# Nanobody variants against an Actinomycetes NIPSNAP domain-containing protein

Target: MVAASFGTMTFSETSPEPFSEFETVVELRRYTLHPGRRDELIELFEREFVEPQEAAGAHLFGLFRSRASPDEFVWLRGFRSMAERKAALEEFYFGPVWKEHRSAANETMIDSDNVLLLRPLRRGLASPPPGAGLHVTISPGAPPPDSVFAAFETEPSANTFPQLPVRTDGPFSVWFSRVASPGSFELVPTSRSLIR

Starting nanobody, numbered sequentially like the target: QLQLVESGGGLVQPGGSLRLSCEASGFLVSRSTMAWYRQAPGKQRELVAFIQGFGGSNYADSVKGRFTISRDNAKNTVYLQMNSLRPEDTAIYYCAKLLYDASGEPTVYWGKGTPVTVSS

Co-folded model of the target and the binder:
């Protein structure tokens, strides 16, 4: 059949999966949990919140524990645009999954306001290179090194979903690397994290 | 356990000043949205000011230019400096911690309040 042979090489090709080339807005979210309750949130999050957010138009491509901060959950959520971010957040947070589980999630949390609204510095974000170690650096002044596998800067647009605050004390450069930088902290991927 | 303990209220004459303090335990004010509310006799509780953990401050129109919210992260304490006090500022003042979950209304953790009376 012509369609079946139509591009075995074309259709069998896969893009690097941790970052979509179409995302133009990213949130770096750092939650502080009550002592001993981080894994409780992560289990709930991975069970209930990944698929509904992706169905609403978000891409969850990084889910991490902070190694140095045992009560901190760090995660990345991407969107195609600021307008699509607003629509996706409304669909998920006003939807039935969040309504059902918000009390359980909130009971684990002390704070969820440490949020950077970002845009990619490079078109088509690369997959992580092979190796041990995963570090994020948040810098008020230094540009990312050329060799990092993901790099971002503060998105200057106004927050169109003010129900969830974002930080306004920027601008920042943010990058992910295998090797620590000054001011970086180490991330340990959860079982469903696409960035490993 | 989250706790908020206010202090610094009292009697003051119009035009005077007071500084309210709110000492937090069980969480870091540096990572939280903290607020002051007030409730005058016979009125609903109203937002006076808030300060975001990593962002700026905001004020009700009735207190802009007279009140300043601030914090000392080393003491895990939030302050409300109240200057040029007026009789209509008489209220019980409450410290609050806000947790946003996108549902339109934050979860609010309240202190027990500290009374402020402004009269001659």
């Amino acid at each position: 059949m012509v369609a079946a042979s139509f591009g075995t090489m074309t259709f069998s090709e896969t893009s690097p999966e941790p970052f979509s080339e179409f995302e133009t807005v990213v949130e770096l979210r750092r939650y502080t949990l009550h002592p001993g309750r981080r894994d409780e949130l992560i289990e709930l999050f991975e069970r209930e919140f990944v698929e509904p957010q992706e169905a609403a138009g978000a891409h969850l491509f990084g889910l991490f524990r902070s190694r140095a901060s045992p009560d901190e959950f760090v995660w990345l959520r991407g969107f195609r645009s600021m307008a699509e971010r607003k629509a996706a957040l409304e669909e998920f947070y006003f939807g039935p999954v969040w309504k059902e589980h918000r009390s359980a999630a909130n009971e684990t949390m002390i704070d969820s306001d440490n949020v950077l609204l970002l845009r990619p510095l490079r078109r088509g974000l690369a997959s992580p290179p092979p190796g041990a170690g995963l570090h994020v650096t948040i810098s008020p002044g230094a540009p990312p090194p050329d060799s990092v596998f993901a790099a971002f800067e503060t998105e200057p647009s106004a927050n169109t979903f003010p129900q969830l605050p974002v930080r306004t004390d920027g601008p920042f450069s943010v990058w992910f690397s295998r090797v620590a930088s000054p001011g970086s902290f180490e991330l340990v991927p959860t079982s469903r994290s696409l960035i490993r | 356990q989250l706790q908020l303990v206010e202090s610094g209220g009292g009697l003051v004459q119009p035009g005077g000043s007071l500084r309210l303090s709110c000492e937090a335990s069980g969480f870091l004010v540096s990572r939280s949205t903290m607020a002051w509310y007030r409730q005058a006799p016979g009125k609903q509780r109203e937002l006076v000011a808030f300060i975001q953990g990593f962002g700026g401050s905001n004020y009700a129109d009735s207190v802009k230019g007279r009140f300043t919210i601030s914090r000392d992260n080393a003491k895990n304490t939030v302050y409300l400096q109240m200057n040029s006090l007026r009789p209509e500022d008489t209220a019980i003042y409450y410290c609050a911690k806000l947790l946003y979950d996108a549902s339109g209304e934050p979860t609010v953790y309240w202190g027990k309040g500290t009374p402020v009376t402004v009269s001659s």

Every structure and change in binding here is computed, not measured.

## Step 1: Gly56 to Arg, Tyr100 to Pro

If the binder takes Gly56 to Arg and Tyr100 to Pro, its complex is predicted to form far more readily. In CDR2, Gly56 only grazes target Thr168, whereas arginine lies against it and makes a hydrogen bond. In CDR3, proline gives up the tyrosine's backbone hydrogen bond to target Ser112, but keeps target Pro165 and adds Asp113. Longer reach or a stiffer loop could be responsible. Both swaps carry forward into the parent, our running best.

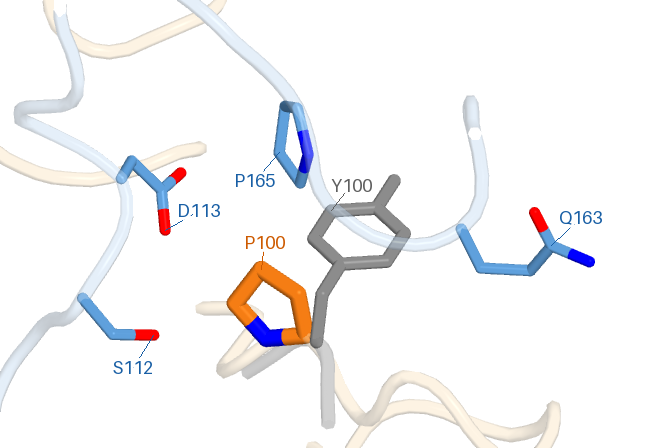
Tyr100 to Pro, old side chain gray and new orange, with target Ser112, Asp113, Gln163 and Pro165 in blue. Each close-up shows one of several predicted models, with close polar atoms joined by dashes; only those that persist from model to model count as bonds in the text.

## Step 2: Leu99 to Val, Pro100 to Tyr

With Leu99 to Val and Pro100 to Tyr, predicted binding worsens sharply. The parent's Leu99, in CDR3, rests against target Asn106, Met109 and Asp111; the variant cannot be placed reliably. The starting design accommodates Tyr100, so I suspect valine is too short, though the swaps are not separated.

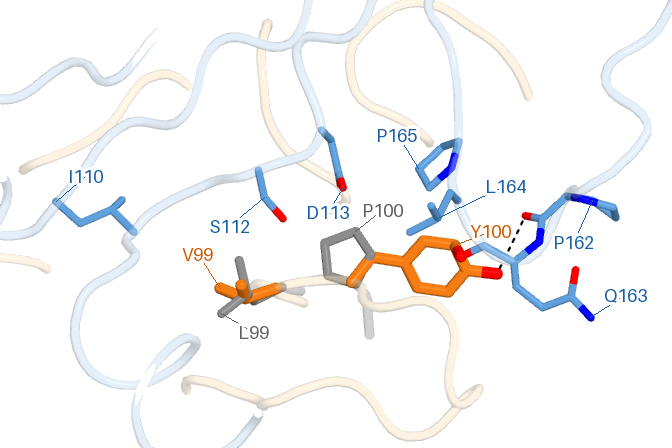
Pro100 to Tyr and Leu99 to Val, with target Ile110, Ser112, Asp113 and Pro165.

## Step 3: Phe54 to Val, Lys97 to Arg

Phe54 to Val with Lys97 to Arg gives a much worse predicted binder. Phe54 in CDR2 covers target Asp113, Asn114 and Arg167, while Lys97 in CDR3 lies along target Ile110 and hydrogen-bonds to its backbone. No dependable pose emerges. Valine may offer too little surface, or arginine's broader tip may fit poorly.

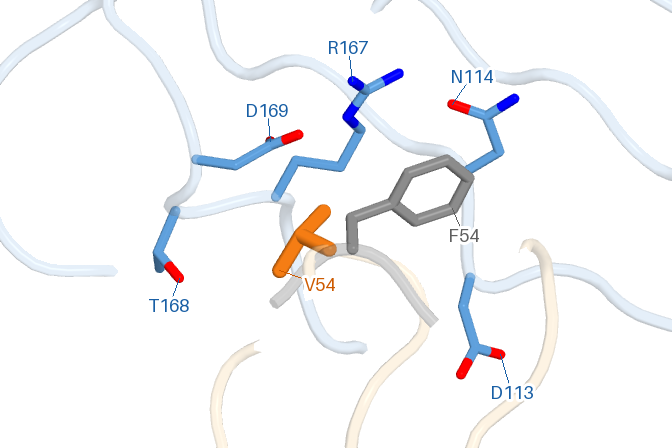
Phe54 to Val, overlaid on the parent's pose, with target Asp113, Asn114 and Arg167.

## Step 4: Arg56 to Asn, Pro100 to Gly

Arg56 to Asn with Pro100 to Gly is a large predicted regression from the parent. Arg56 meets target Thr168 and Pro100 meets target Asp113 and Pro165, but where their replacements sit is uncertain. Glycine removes a packing surface and may loosen CDR3.

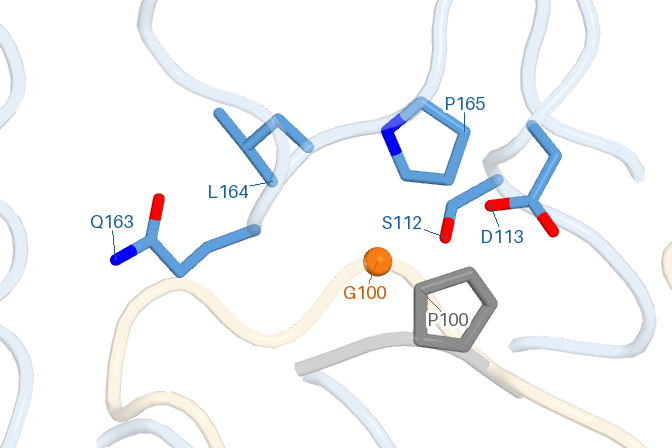
Pro100 to Gly, with target Ser112, Asp113 and Pro165.

## Step 5: Pro100 to Leu, Ser103 to Gly

Modelling Pro100 to Leu with Ser103 to Gly gives improved binding. Leucine keeps target Pro165, a suitably nonpolar partner, and leaves Asp113. Gly103 in CDR3 hydrogen-bonds through its backbone to target Arg102, replacing the serine's bond.

Elsewhere, target Asp111 gains a hydrogen bond from binder Ser32 and a salt bridge from Lys97. Binder Ala102 reaches target Gln163, while Arg56 eases off target Thr168. The loop may simply settle better, through either swap. This becomes the parent.

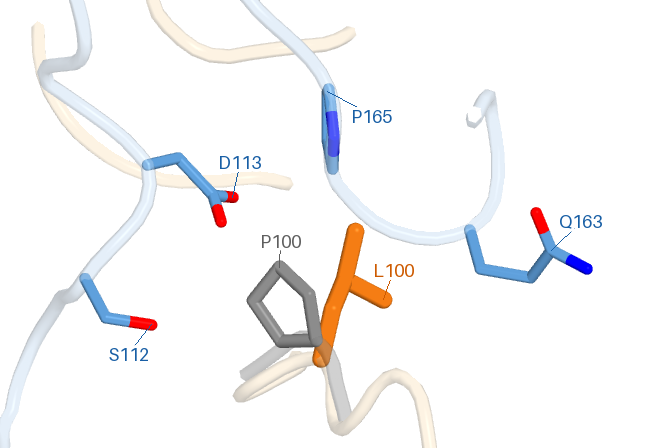
Pro100 to Leu, with target Asp113, Gln163 and Pro165.

## Step 6: Arg56 to Asn, Gly103 to Ser

Arg56 to Asn with Gly103 to Ser leaves predicted affinity about where it is. Neither residue at 56 holds a steady contact. Serine trades the bond to target Arg102 for one to Trp98, and binder Phe54 and Ala102 lose target Asp113 and Gln163, respectively. The parent stays. This tolerance suggests that position 100 matters most in steps 4 and 5.

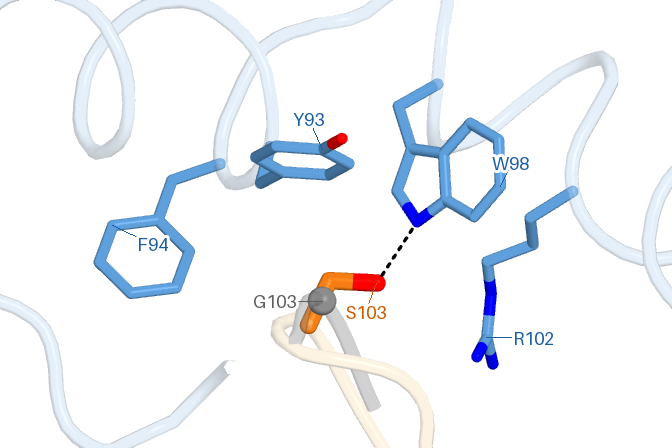
Gly103 to Ser, with target Tyr93, Phe94, Trp98 and Arg102.

## Step 7: Arg56 to Gly, Leu99 to Asn

If the parent takes Arg56 to Gly and Leu99 to Asn, the complex is expected to form far less readily. Its geometry is unresolved. Arg56 has no steady contact to lose, so suspicion again falls on position 99, where polar asparagine would replace leucine poorly against target Met109.

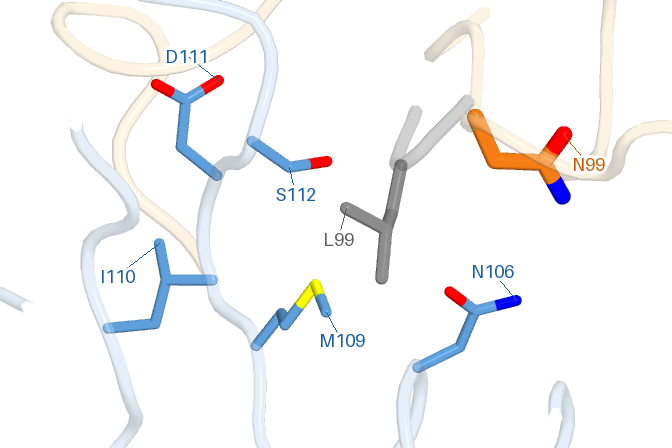
Leu99 to Asn, with target Asn106, Met109 and Asp111.

## Step 8: Phe54 to Pro, Asp101 to Leu

With Phe54 to Pro and Asp101 to Leu, computed binding worsens greatly. Asp101 in CDR3 hydrogen-bonds to target Trp98 and Asn106 and forms a salt bridge with Arg102, none of which a leucine side chain can do. Proline also removes the aromatic ring from CDR2. Either loss could explain why no convincing complex appears.

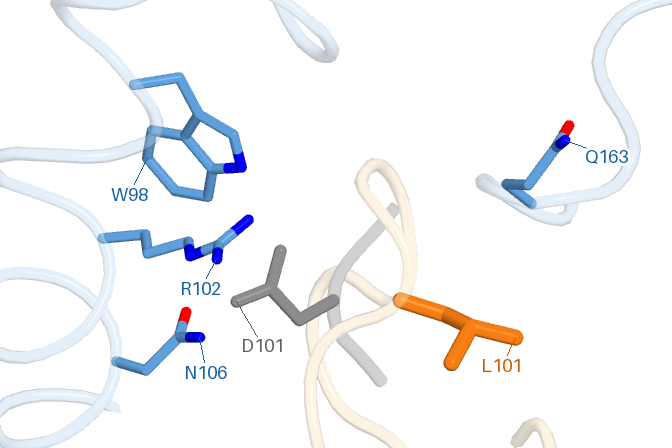
Asp101 to Leu, with target Trp98, Arg102 and Asn106.

## Step 9: Arg56 to Ser, Ala102 to Asn

Arg56 to Ser with Ala102 to Asn makes a far worse binder in the prediction. The methyl of binder Ala102 tucks among target Tyr93, Phe161, Gln163 and Leu164. The variant has no trustworthy placement, but asparagine is probably too large and polar for this mostly hydrophobic niche.

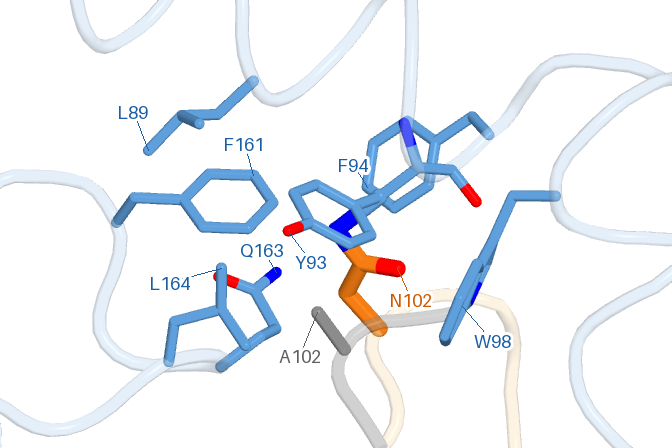
Ala102 to Asn, with target Tyr93, Phe161, Gln163 and Leu164.

## Step 10: Phe54 to Ser, Lys97 to Asn

Phe54 to Ser with Lys97 to Asn falls far behind the parent in predicted binding, and docks inconclusively. Serine lacks the ring that meets target Asn114 and Arg167; asparagine lacks lysine's reach along target Ile110 and its charge for Asp111. As in step 3, the two effects cannot be untangled.

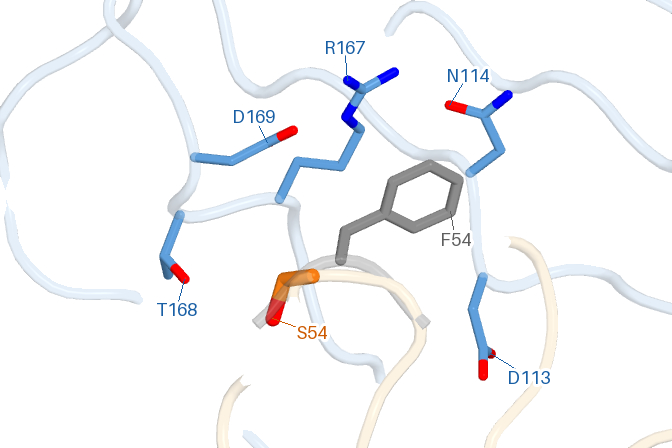
Phe54 to Ser, overlaid on the parent's pose, with target Asp113, Asn114 and Arg167.

## Step 11: Gly103 to Arg, Tyr109 to Leu

Modelling Gly103 to Arg with Tyr109 to Leu gives severely impaired binding. Gly103 bonds to target Arg102, so an arginine here might be repelled. Binder Tyr109, in CDR3, only brushes target His34 and Met109, though its ring could support the loop. Without a reliable pose, both ideas remain guesses.

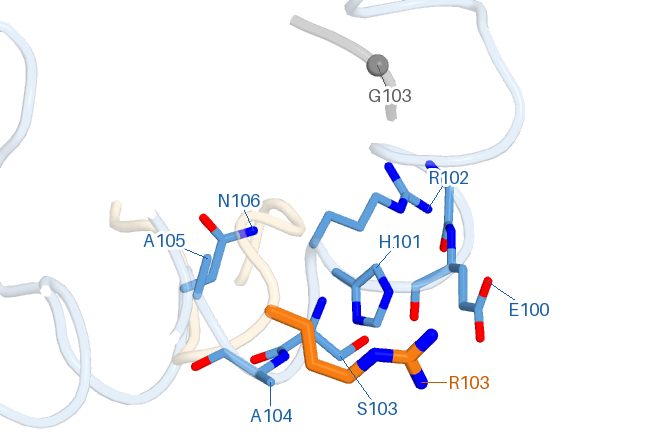
Gly103 to Arg, overlaid on the parent's pose, with target Lys99 through Asn106.

## Step 12: Thr33 to Arg, Asp101 to Gln

Thr33 to Arg with Asp101 to Gln greatly weakens predicted affinity. In CDR1, arginine turns a hydrogen bond with target Asp113 into a salt bridge. Gln101, however, merely leans on target Asn106, losing the aspartate's hydrogen bonds and salt bridge. Binder Ala102 gains a backbone bond to target Trp98 but loses Gln163. The lost aspartate network probably outweighs the gains, although Arg33 may carry its own cost.

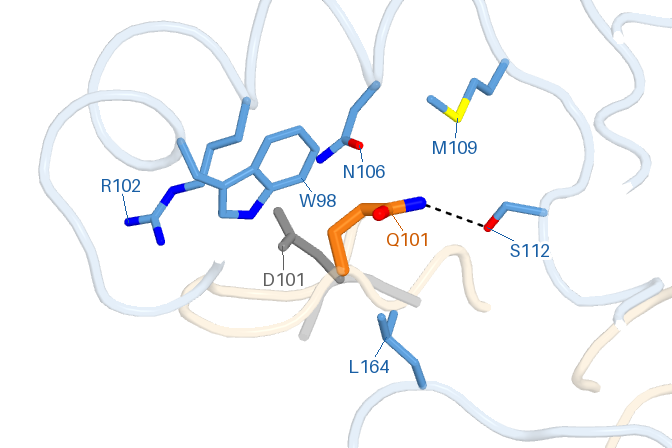
Asp101 to Gln, with target Trp98, Arg102 and Asn106.

## Step 13: Gly103 to Leu, Thr107 to Asp

If the parent takes Gly103 to Leu and Thr107 to Asp, the complex is predicted to form much less readily. Thr107 in CDR3 scarcely reaches target Asn106, and the variant's contacts cannot be trusted. Leucine might constrain the backbone beside target Arg102, or the new charge might be unwelcome.

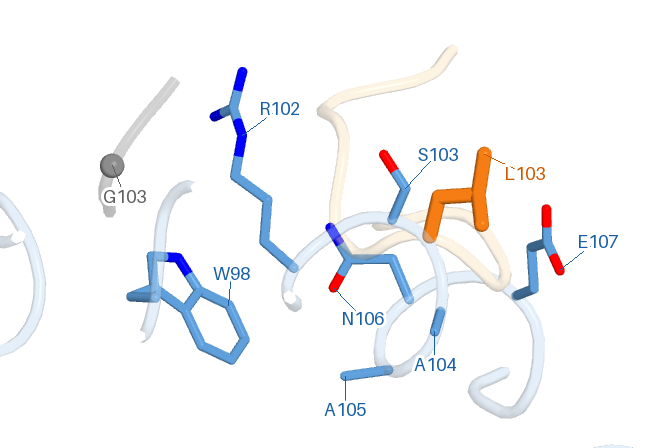
Gly103 to Leu, overlaid on the parent's pose, with target Trp98, Arg102 and Asn106.

## Step 14: Gly55 to Lys, Tyr109 to Leu

With Gly55 to Lys and Tyr109 to Leu, modelled binding drops steeply, and no clear pose remains. Gly55 in CDR2 only skims target Thr168, and Tyr109 is equally peripheral, so contacts do not explain this. Leu109 also appears in step 11, hinting that the ring matters.

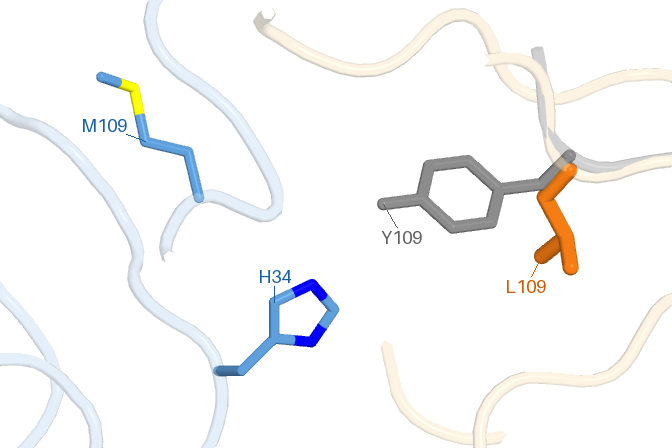
Tyr109 to Leu, overlaid on the parent's pose, with target His34 and Met109.

## Step 15: Gly103 to Leu, Thr107 to Tyr

Gly103 to Leu with Thr107 to Tyr yields a much poorer predicted binder. Leucine keeps the backbone bond to target Arg102 and nestles against Phe94, Trp98, Lys99 and Arg102; Tyr107 just brushes target Asn106 and Glu107. But binder Asp101 loses its hydrogen bond to target Trp98, and Phe54 and Ala102 lose target Asp113 and Gln163. Added bulk may be disturbing more valuable contacts.

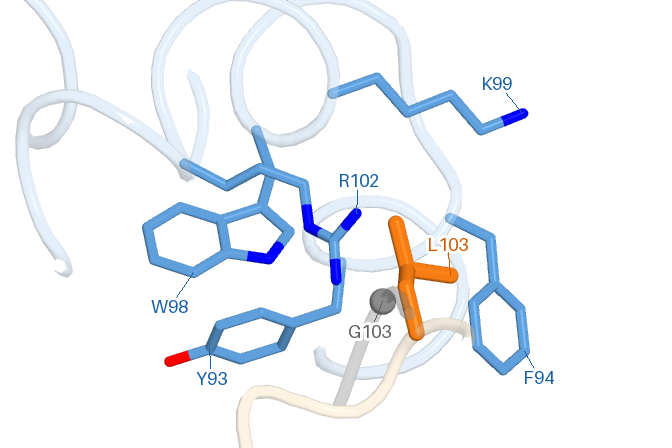
Gly103 to Leu, with target Phe94, Trp98, Lys99 and Arg102.

## Step 16: Arg31 to Gln, Tyr109 to Trp

Arg31 to Gln with Tyr109 to Trp improves predicted affinity. In CDR1, Arg31 lightly touches target Glu72, Asp111 and Asn114; glutamine is just as loose beside target Thr32 and Asp111. Tryptophan, like tyrosine, grazes target His34 and Met109. Binder framework Leu2 now meets target Ile110, while Phe54 loses target Asp113.

The direct contacts explain little. Glutamine may relieve repulsion from target Arg30, which lies near Arg31 in the starting complex, or the larger ring may help seat Leu2. Both swaps are kept.

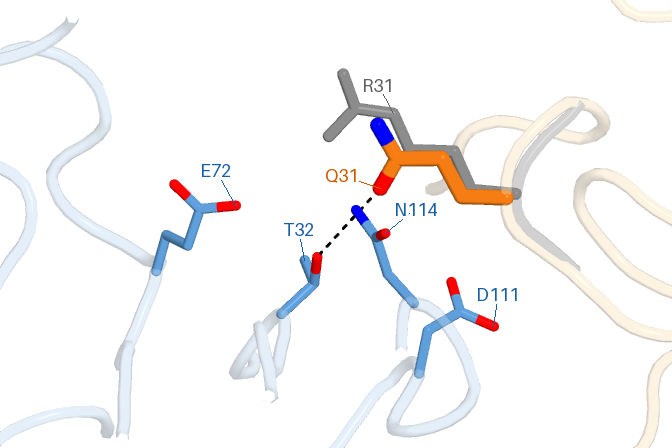
Arg31 to Gln, with target Thr32, Glu72, Asp111 and Asn114.

## The resulting design

The step 16 variant ranks highest, with predicted binding far better than the start. It carries Arg31 to Gln, Gly56 to Arg, Tyr100 to Leu, Ser103 to Gly and Tyr109 to Trp.

Its sequence: QLQLVESGGGLVQPGGSLRLSCEASGFLVSQSTMAWYRQAPGKQRELVAFIQGFGRSNYADSVKGRFTISRDNAKNTVYLQMNSLRPEDTAIYYCAKLLLDAGGEPTVWWGKGTPVTVSS

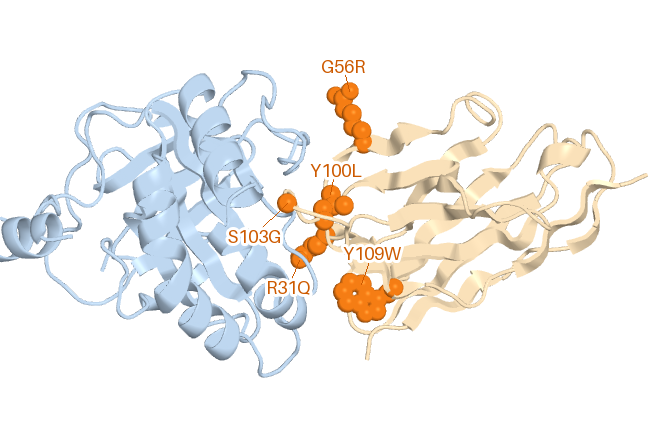
The final complex, target pale blue and binder pale orange, with side chains that differ from the start as orange spheres.

## What this target wants

The swaps come in pairs, so individual preferences are inferences. The predictions favor an interface carried by CDR3: lysine at 97 for target Ile110 and Asp111, leucine at 99 against Met109, and leucine or proline at 100 against Pro165. They favor aspartate at 101 for target Trp98, Arg102 and Asn106, and a small nonpolar residue at 102 beside target Tyr93, Phe161 and Leu164.

Around this core, the best model keeps binder Phe54 against target Asn114 and Arg167, Leu2 and Phe27 on target Ile110, and Ser32 and Thr33 bonded to target Asp111 and Asp113. A small residue at 103 and an aromatic at 109 seem preferred, neutral glutamine suits 31, and 56 appears more forgiving.

The predictions argue against shrinking 54 or 99, replacing Lys97, neutralizing 101, enlarging 102 or putting bulk at 103, even when a swap brings new contacts.